Designing an antibody Fv against a bacterial MbtH-like protein

A tryptophan set in a helix is the most distinctive residue of this site on a bacterial MbtH-like domain-containing protein. The binder is a 229-residue antibody Fv. All structures and effects on binding described here come from computed models of the complex, and none is measured.

Target sequence: MASEDLQQDEVLFQVVVNHEEQYSIWPQHKLVPHGWSGVGTSGDKATCLEWIRKVWVDMRPLSVR

Starting Fv: VH: QVQLQQPGAELVKPGASVKLSCKASGYTFIKSPMHWVKQRPGRGLEWIGRIDPALDTAKYNEKFKSKATLTVDKPSSTAYMQLSSLTSEDSAVYYCARSVFSRGTTEFYWGQGTTLTVSS VL: QAVVTQESALTTSPGETVTLTCRSSTGAMTESNHLNWVQEKPDHLFTGLIGGTRNRMPGVPARFSGSLIGDKAALTITGAQTEDEAIYFCALRYGLTVVFGGGTKLTVL

The predicted pose of the binder on its target:
Amino acid sequence: MASEDLQQDEVLFQVVVNHEEQYSIWPQHKLVPHGWSGVGTSGDKATCLEWIRKVWVDMRPLSVR
Amino acid sequence: QVQLQQPGAELVKPGASVKLSCKASGYTFIKSPMHWVKQRPGRGLEWIGRIDPALDTAKYNEKFKSKATLTVDKPSSTAYMQLSSLTSEDSAVYYCARSVFSRGTTEFYWGQGTTLTVSS
Amino acid sequence: QAVVTQESALTTSPGETVTLTCRSSTGAMTESNHLNWVQEKPDHLFTGLIGGTRNRMPGVPARFSGSLIGDKAALTITGAQTEDEAIYFCALRYGLTVVFGGGTKLTVL
């Protein structure tokens, strides 16, 4: 229990997307990489991954669909 | 084209509840949260909250937690905001607004607003 | 509670360049802030102008641009037009919440 309390603020992530409609997570407080934008969903890692699981059902790049 | 369709006006009595609707079209409804915003003259814009249709979860401005309840109906692509225990302070224009990813950036689209009048 | 601050009013003339600013009480604005600029015209007509710090939304005239200046976000109108008379809001996301600035009333005379 001890060391986790010293480092674990509730680490928040955001869901990000690129122009090919591919999704990832990114730390809420960090600059989103060039080519990516937030979708407006944030939360802990599990929440963001659940969002991706429910939304990104066709994982192929948009350009090949 | 993205459209958020809201009724133009609602007239209700103090103490009642009202459920405001926002029907979305032109995009995949579950891919973006729906935000709700209150506007009163001289008071600017107040963010009420957002609902994430994919997760069926809402986050609220603490000021509005006991006033507003956000829901969605996924089959009809419609978001709802229920306002309870209405008073004259609730008379305002209420907007829905959503984000969409396009051209490498997030774009916000606004509904036309519903004017709520709470009057005896 | 984060506070987002904008000029309450600015006046310009057609053809002039005007810059509106947006400041956060929580610190300097960076490219990682989730900023949006929104225009309100009469009859509650809201139009998104800038997504992120500098991405002009589709259909928005090229005279509108976004940037960072010092610790603030900025919206610049290069060559203001009479139809640009409006109220301009910035909106910032803090974690899971959104905070609007008070809005800047731009008058074009």

Antibody residues carry HC (heavy chain) or LC (light chain), and residues without a prefix belong to the target. Numbering is sequential along each chain, not Kabat. Each round is compared with the parent sequence, meaning the best design up to that point.

Round 1. HC Ala54Pro + HC Ser102Gly changes CDR-H2 and CDR-H3. The starting Fv has no reliable placement on the target, so neither old residue has contacts to report. Predicted binding is improved, and this becomes the parent sequence. HC Pro54 rests against Trp51 and Val55 on the helix, while the HC Gly102 backbone hydrogen bonds to Ser37. Proline's nonpolar ring plausibly suits that hydrophobic patch, and glycine may let CDR-H3 lie close to the target, though their contributions cannot be separated.

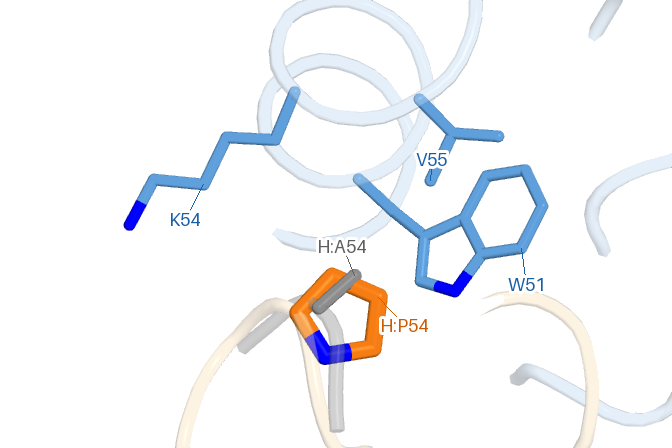
HC Ala54Pro beside Trp51, Lys54 and Val55, with the old side chain in gray, the new one in orange and target residues in blue. Throughout, dashed lines are the polar contacts of just the one model drawn; the text goes by what most predictions agree on, which may be fewer bonds.

Round 2. HC Lys31Leu + HC Pro54Asp replaces a CDR-H1 lysine lying against Val55 and the proline on Trp51 and Val55. The modelled interaction gets much weaker, and the Fv no longer docks convincingly. Putting a carboxylate against a hydrophobic patch is a likely cost, but losing the lysine may matter too.

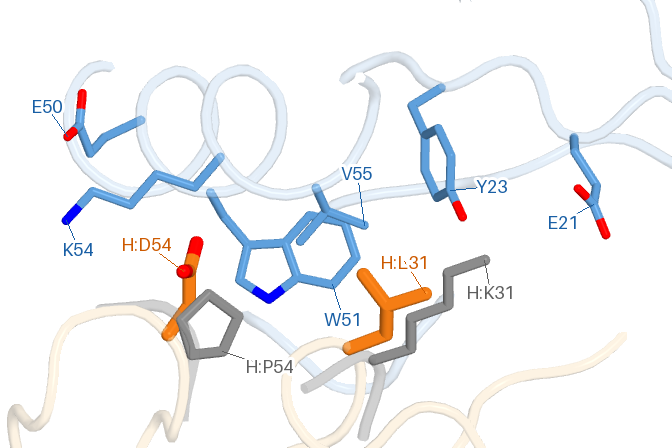
HC Lys31Leu + HC Pro54Asp laid onto the parent's pose, near Glu21, Trp51 and Val55.

Round 3. HC Pro54Ser + HC Gly102Ala alters the Trp51 and Val55 contact along with the residue whose backbone bonds to Ser37. The pair is expected to reduce affinity sharply. Again no dependable pose emerges. Serine offers little nonpolar surface and alanine restricts the backbone more than glycine does, so either could be responsible.

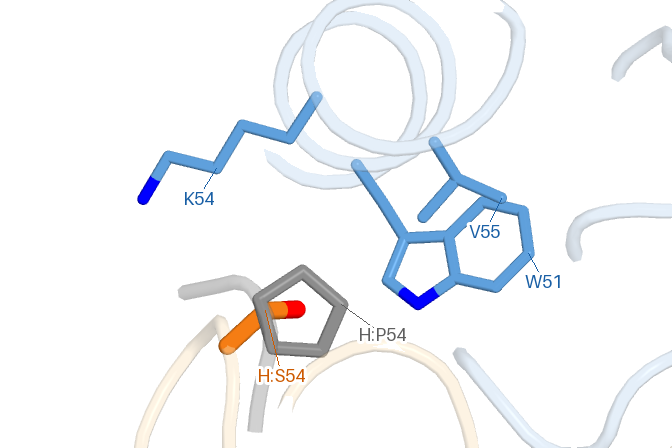
HC Pro54Ser with Trp51, Lys54 and Val55.

Round 4. HC Phe101Pro + HC Gly104Tyr + HC Thr106Pro reworks CDR-H3. The phenylalanine covers Gly38, Val39 and Gly40, the glycine grazes Trp36 and Ser37, and the threonine has no consistent contact. The modelled interaction gets stronger, and all three substitutions are carried forward. HC Pro101 only skims the target, but HC Tyr104 meets Leu31 and HC Pro106 sits on Gly40. HC Gly102 now forms a main-chain hydrogen bond with Gly38, and HC Arg103 bonds to the Val32 backbone. The prolines may hold the loop in a shape that lines these partners up.

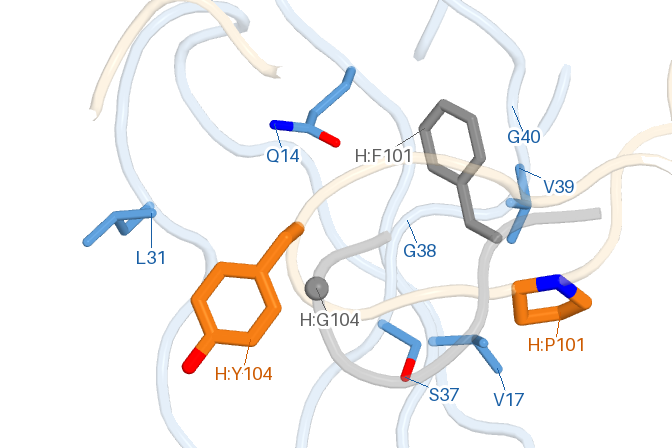
HC Phe101Pro + HC Gly104Tyr near Leu31 and the stretch from Ser37 to Gly40.

Round 5. In HC Lys31Arg + HC Pro33Gly + HC Lys59Ser, the first lysine has a salt bridge to Glu21 and touches Val55, the proline lies on Gly40 and Thr41, and the second lysine has no lasting contact. Predicted binding is reduced. HC Arg31 keeps both contacts, and the HC Pro54 backbone gains a bond to Lys54. However, HC Gly33 loses touch with the target, and HC Arg103 gives up its bond to Val32. Removing the proline ring is the likeliest cause, although it is not isolated.

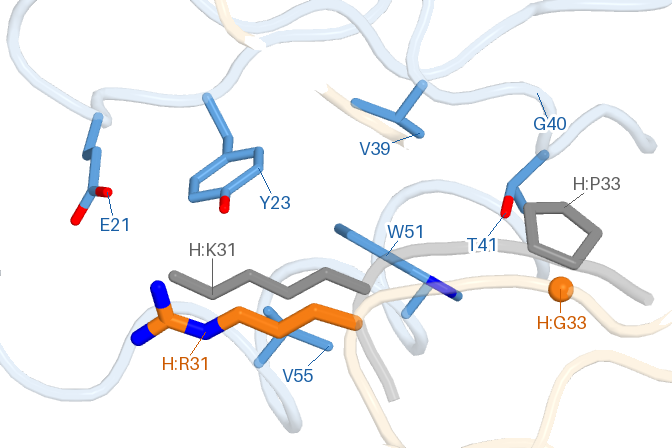
HC Lys31Arg + HC Pro33Gly with Glu21, Gly40, Thr41 and Val55.

Round 6. HC Asp52Glu + HC Ser99Pro changes a CDR-H2 aspartate that touches and hydrogen bonds to Thr41, and a CDR-H3 serine that brushes Val39 and Gly40. This is expected to enhance affinity substantially, and it becomes the parent sequence. HC Glu52 bonds to both Thr41 and Trp51, HC Pro99 settles on Gly40, and HC Arg103 adds a main-chain bond with Val32. The extra methylene probably brings the carboxylate within reach of the indole NH, while proline fits against a glycine that has no side chain in the way.

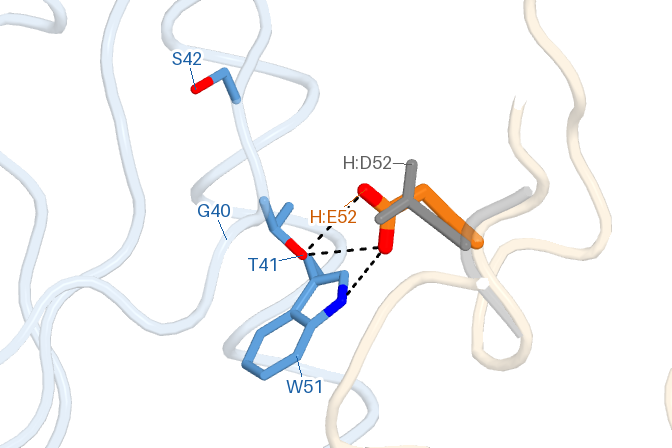
HC Asp52Glu with Gly40, Thr41, Ser42 and Trp51.

Round 7. HC Glu52Asp + HC Tyr104Gly restores two starting residues, in place of the glutamate linking Thr41 and Trp51 and the tyrosine on Leu31. The modelled interaction gets weaker. HC Asp52 bonds only to Thr41, and HC Gly104 hardly reaches Leu31. A new bond from HC Arg50 to the Ser42 backbone does not compensate, and both shortened residues probably contribute.

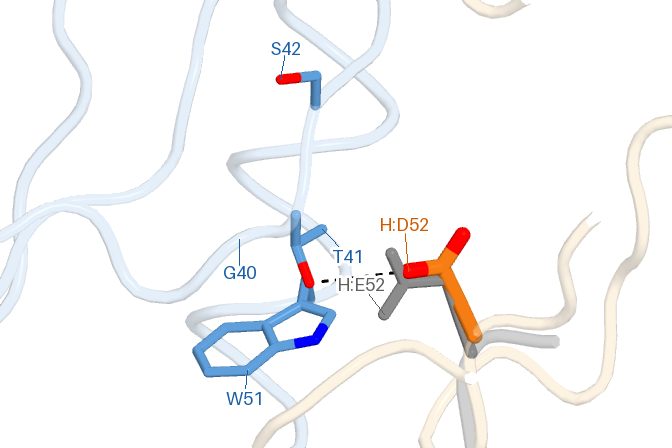
HC Glu52Asp with Thr41, Ser42 and Trp51.

Round 8. HC Gly102Ser + HC Arg103Ile replaces the glycine bonded to Gly38 and an arginine that lies along Leu31, Val32 and His34, bonding to the Val32 backbone through both its main chain and side chain. Predicted binding is reduced. HC Ser102 keeps the Gly38 bond, but HC Ile103 makes only glancing contacts. Isoleucine lacks arginine's reach and side-chain donors, which probably explains much of the decline.

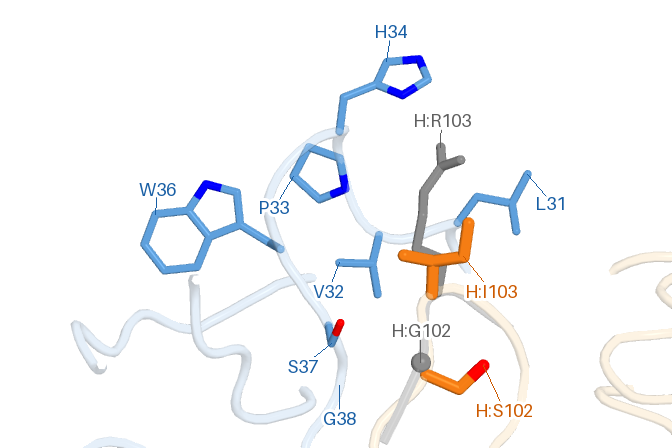
HC Gly102Ser + HC Arg103Ile with Leu31, Val32, His34 and Gly38.

Round 9. HC Pro99Ile + HC Gly102Ser changes the residues that rest on Gly40 and bond to Gly38. A large drop in affinity is expected. HC Ile99 scarcely meets Gly40, HC Ser102 bonds to Ser37 instead, and HC Arg103 loses its packing on Val32 and His34 and its main-chain bond. New contacts with Val39, His29 and Ser42 do not offset this. Since serine preserves the Gly38 bond in round 8, losing the proline may be what shifts the loop.

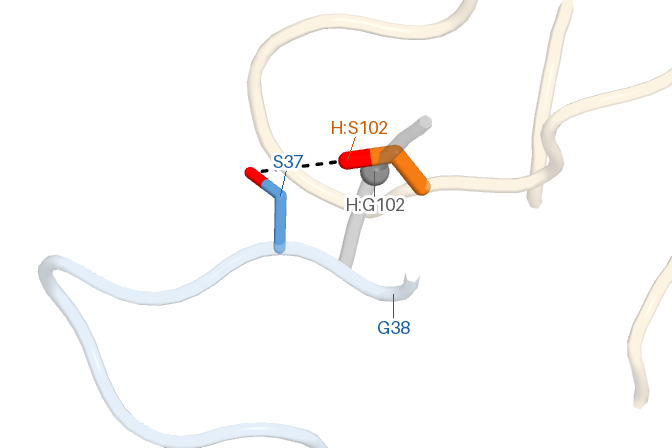
HC Gly102Ser beside Ser37 and Gly38.

Round 10. HC Lys31Tyr + LC Arg93Gln exchanges the lysine on Glu21 and Val55, and a CDR-L3 arginine that grazes Gln28 and Ser42. The modelled interaction weakens. HC Tyr31 still touches Val55 but cannot form the salt bridge, LC Gln93 stays peripheral, and HC Gly102 adds a backbone bond to Ser37. The missing charge opposite Glu21 is the simplest explanation.

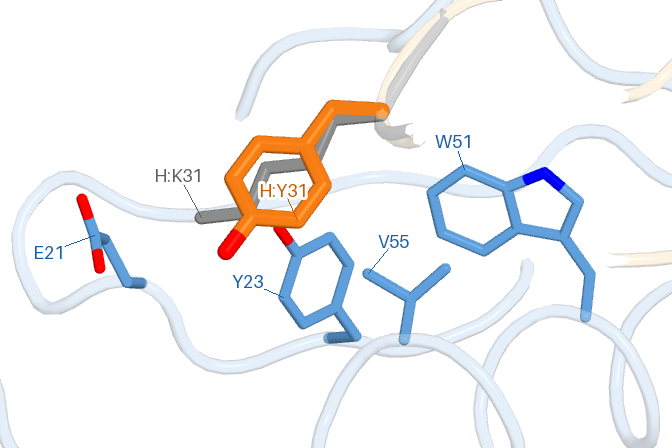
HC Lys31Tyr with Glu21, Tyr23, Trp51 and Val55.

Round 11. HC Arg50Tyr + HC Pro101Phe replaces two residues in only light contact, with Ser42 and Gly38 respectively. Predicted binding is greatly reduced. HC Tyr50 has no steady partner, HC Phe101 covers Gly38 and Val39, and HC Lys31 gains contacts with Tyr23 and Trp51. Meanwhile, LC Gly95 loses its bond to Gln28, and LC Leu96 leaves Leu12 and Ser42. The new rings may tilt the Fv, so that local gains cost it the light chain's hold.

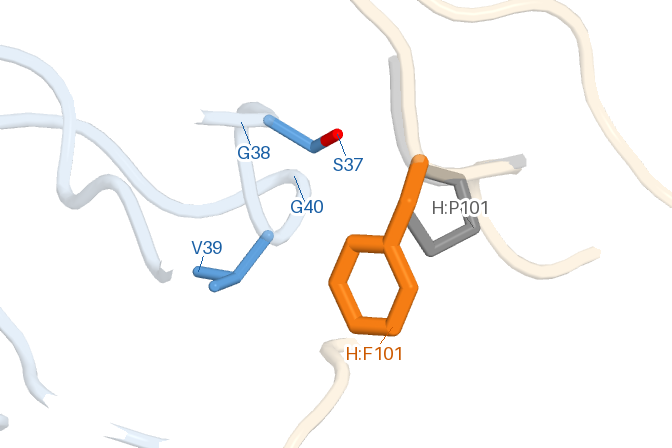
HC Pro101Phe along Ser37, Gly38, Val39 and Gly40.

Round 12. HC Ser32Leu + HC Pro101Asp changes a CDR-H1 serine that brushes Val39 and the proline skimming Gly38. The modelled interaction gets far weaker. HC Leu32 is still marginal and HC Asp101 has no consistent contact. LC Ser32 picks up His29, but HC Arg103 loses Leu31 and both bonds to Val32. Together with round 11, this suggests that HC Pro101 matters for loop shape more than for contact.

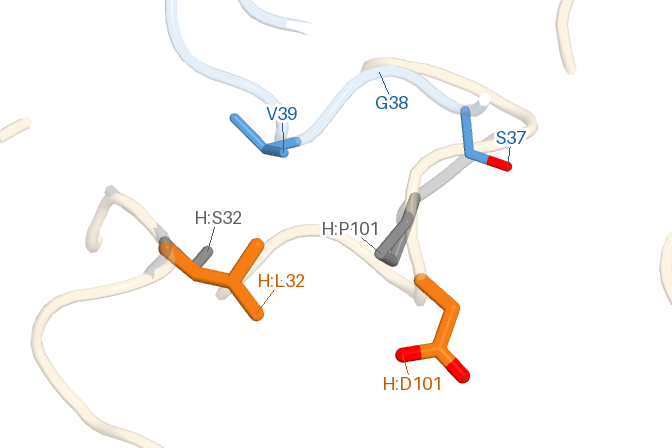
HC Ser32Leu + HC Pro101Asp near Ser37, Gly38 and Val39.

Round 13. HC Leu55Arg + LC Gly95Asp replaces a CDR-H2 leucine lying on Glu50 and Trp51, and the CDR-L3 glycine whose backbone bonds to Gln28. These substitutions are expected to reduce affinity considerably. HC Arg55 touches Glu50 and Lys54 but leaves Trp51 and forms no salt bridge, while LC Asp95 disengages. The Glu21 salt bridge and the main-chain bond with Val32 also disappear. Leucine's nonpolar cover of the tryptophan seems more useful than a charge near Glu50.

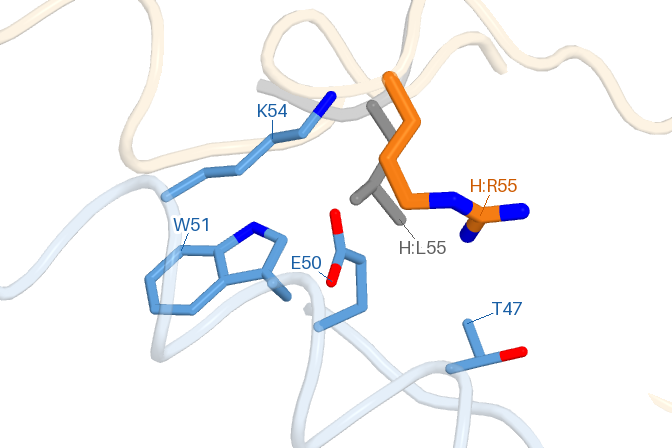
HC Leu55Arg with Thr47, Glu50, Trp51 and Lys54.

Round 14. HC Pro33Leu + HC Glu52Tyr alters the proline on Gly40 and the glutamate bonded to Thr41 and Trp51. Predicted binding falls steeply, and the model cannot place the Fv with confidence. Both replacements are larger and may crowd this part of the interface, and tyrosine also removes the carboxylate.

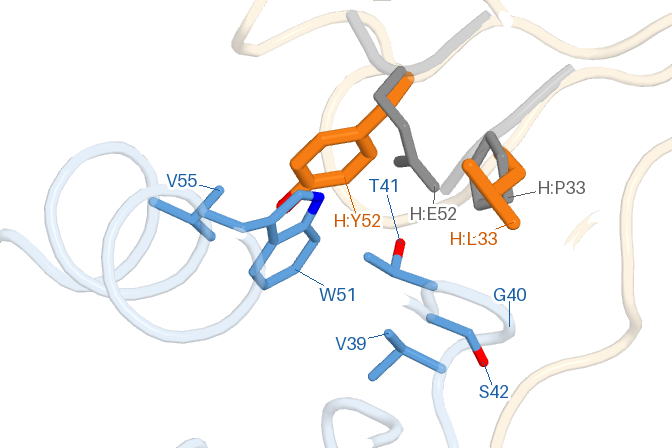
HC Pro33Leu + HC Glu52Tyr laid onto the parent's pose, near Gly40, Thr41 and Trp51.

Round 15. HC Gly102His + HC Arg103Val changes the pair that bonds to the Gly38 and Val32 backbones. Affinity is expected to decrease. HC His102 only grazes Ser37 and Gly38, the HC Val103 backbone bonds to Ser37, and HC Tyr104 comes off Leu31. As in round 8, a short, branched side chain appears unable to do the arginine's job, and histidine's bulk may add to the problem.

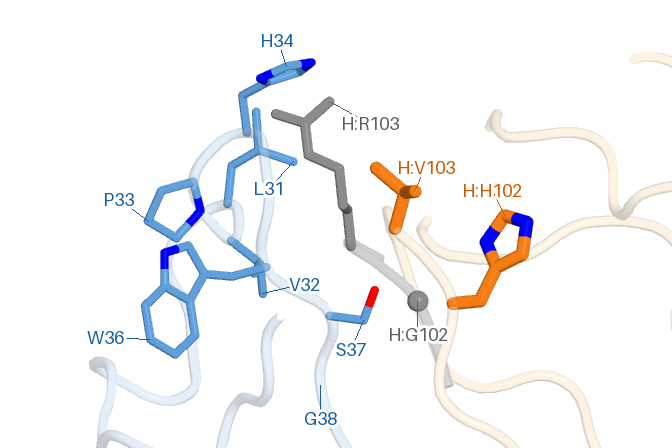
HC Gly102His + HC Arg103Val with Leu31, Val32, Ser37 and Gly38.

Round 16. HC Pro54Leu + LC Leu96Arg replaces the proline on Trp51 and Val55, and a CDR-L3 leucine resting on Leu12, Ser42 and Gly43. The modelled interaction gets weaker. HC Leu54 keeps the helix contacts and adds Lys54. LC Arg96 retains Leu12 and forms a salt bridge with Glu10, but leaves Ser42 and Gly43. The Glu21 salt bridge and the main-chain bond with Val32 are lost, hinting that the larger side chains nudge the whole Fv.

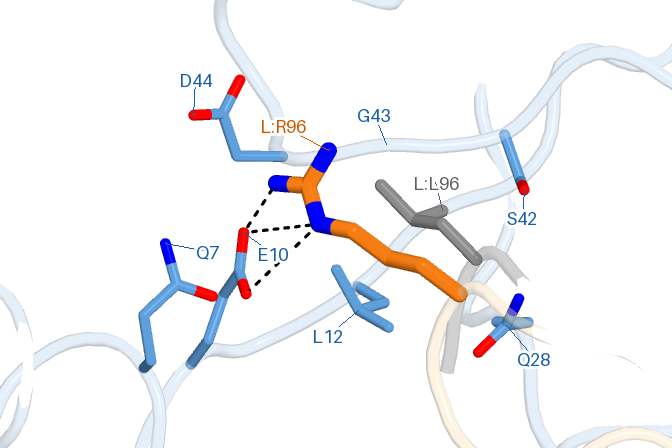
LC Leu96Arg with Glu10, Leu12, Ser42 and Gly43.

Round 17. HC Leu55Val + HC Tyr104Glu + LC Gly95Arg changes the leucine on Glu50 and Trp51, the tyrosine on Leu31, and the glycine bonded to Gln28. Predicted binding is much reduced. HC Val55 reaches only Glu50, HC Glu104 makes little contact with Leu31, and LC Arg95 keeps the backbone bond. HC Glu52 now lies against Trp51 and HC Arg50 bonds to Ser42, but the two lost hydrophobic contacts probably outweigh these gains.

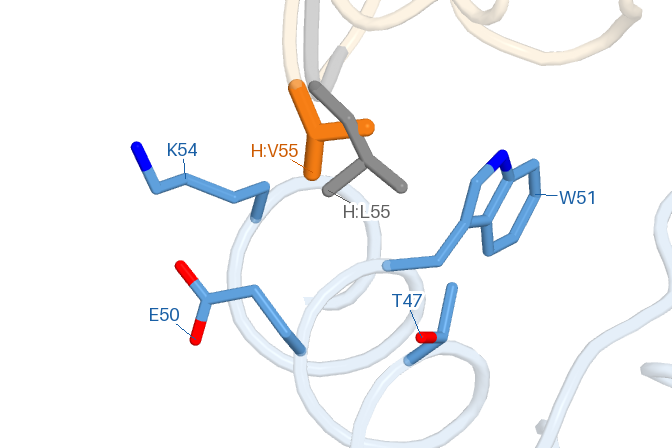
HC Leu55Val with Thr47, Glu50, Trp51 and Lys54.

Round 18. HC Pro54Gln + LC Leu96Arg again replaces the proline on Trp51 and Val55 and the leucine on Leu12, Ser42 and Gly43. The pair is expected to reduce affinity. HC Gln54 bonds to the Lys54 backbone and keeps Val55, but leaves Trp51. LC Arg96 forms salt bridges with Glu4, Glu10 and Asp44, while the one from HC Lys31 to Glu21 breaks. Exposed ion pairs compete with water, which may be why they fail to make up for the lost packing.

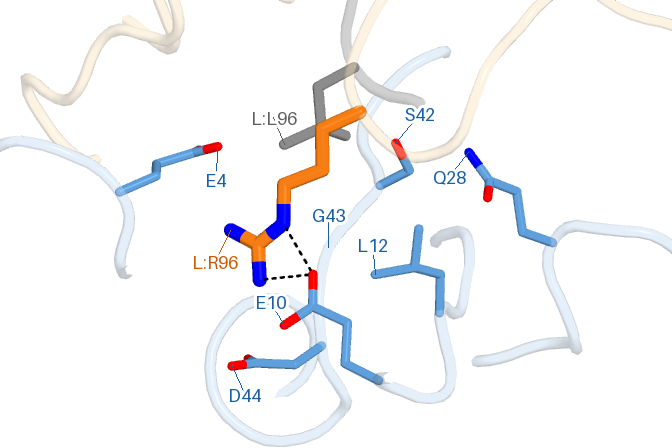
LC Leu96Arg with Glu4, Glu10, Leu12 and Asp44.

The best design overall is the one from round 6, carrying HC Asp52Glu + HC Ala54Pro + HC Ser99Pro + HC Phe101Pro + HC Ser102Gly + HC Gly104Tyr + HC Thr106Pro. Its interface is modelled with confidence, and its predicted binding is greatly improved over the start.

Final Fv: VH: QVQLQQPGAELVKPGASVKLSCKASGYTFIKSPMHWVKQRPGRGLEWIGRIEPPLDTAKYNEKFKSKATLTVDKPSSTAYMQLSSLTSEDSAVYYCARPVPGRYTPEFYWGQGTTLTVSS VL: QAVVTQESALTTSPGETVTLTCRSSTGAMTESNHLNWVQEKPDHLFTGLIGGTRNRMPGVPARFSGSLIGDKAALTITGAQTEDEAIYFCALRYGLTVVFGGGTKLTVL

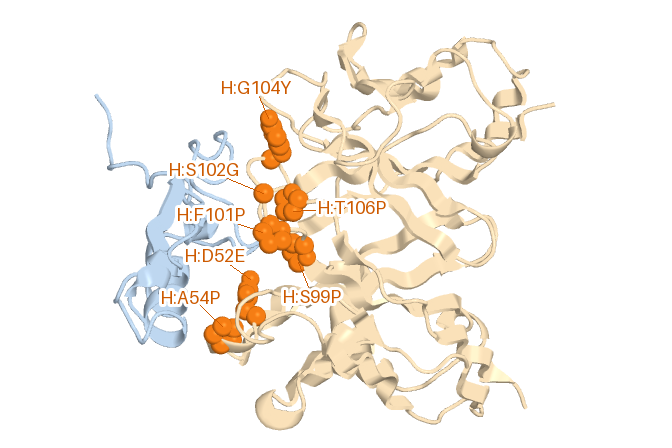
The whole final complex, with the target in pale blue, the Fv in pale orange and side chains that differ from the start as orange spheres.

So what does this target want? Every round combines substitutions, so preferences at single positions remain inferences. At the helix, the predictions favor nonpolar cover of Trp51 and Val55 by HC Pro54 and HC Leu55. They also favor a carboxylate long enough to link Thr41 and Trp51, as in HC Glu52, and a positive charge at HC position 31 facing Glu21.

Along the target's loops, the predictions favor compact residues and backbone hydrogen bonds: HC Pro33 and HC Pro99 on Gly40, and HC Gly102 against Gly38, with HC Pro101 probably setting the shape. The long HC Arg103 reaches the Val32 backbone, and the aromatic HC Tyr104 covers Leu31. The light chain completes the interface with LC Gly95 at Gln28 and the hydrophobic LC Leu96 on Leu12, Ser42 and Gly43.

The models argue against added bulk near Gly38 and Gly40, polar replacements at HC positions 54 and 55, shorter side chains at HC positions 52, 55, 103 and 104, and trading close packing for exposed salt bridges.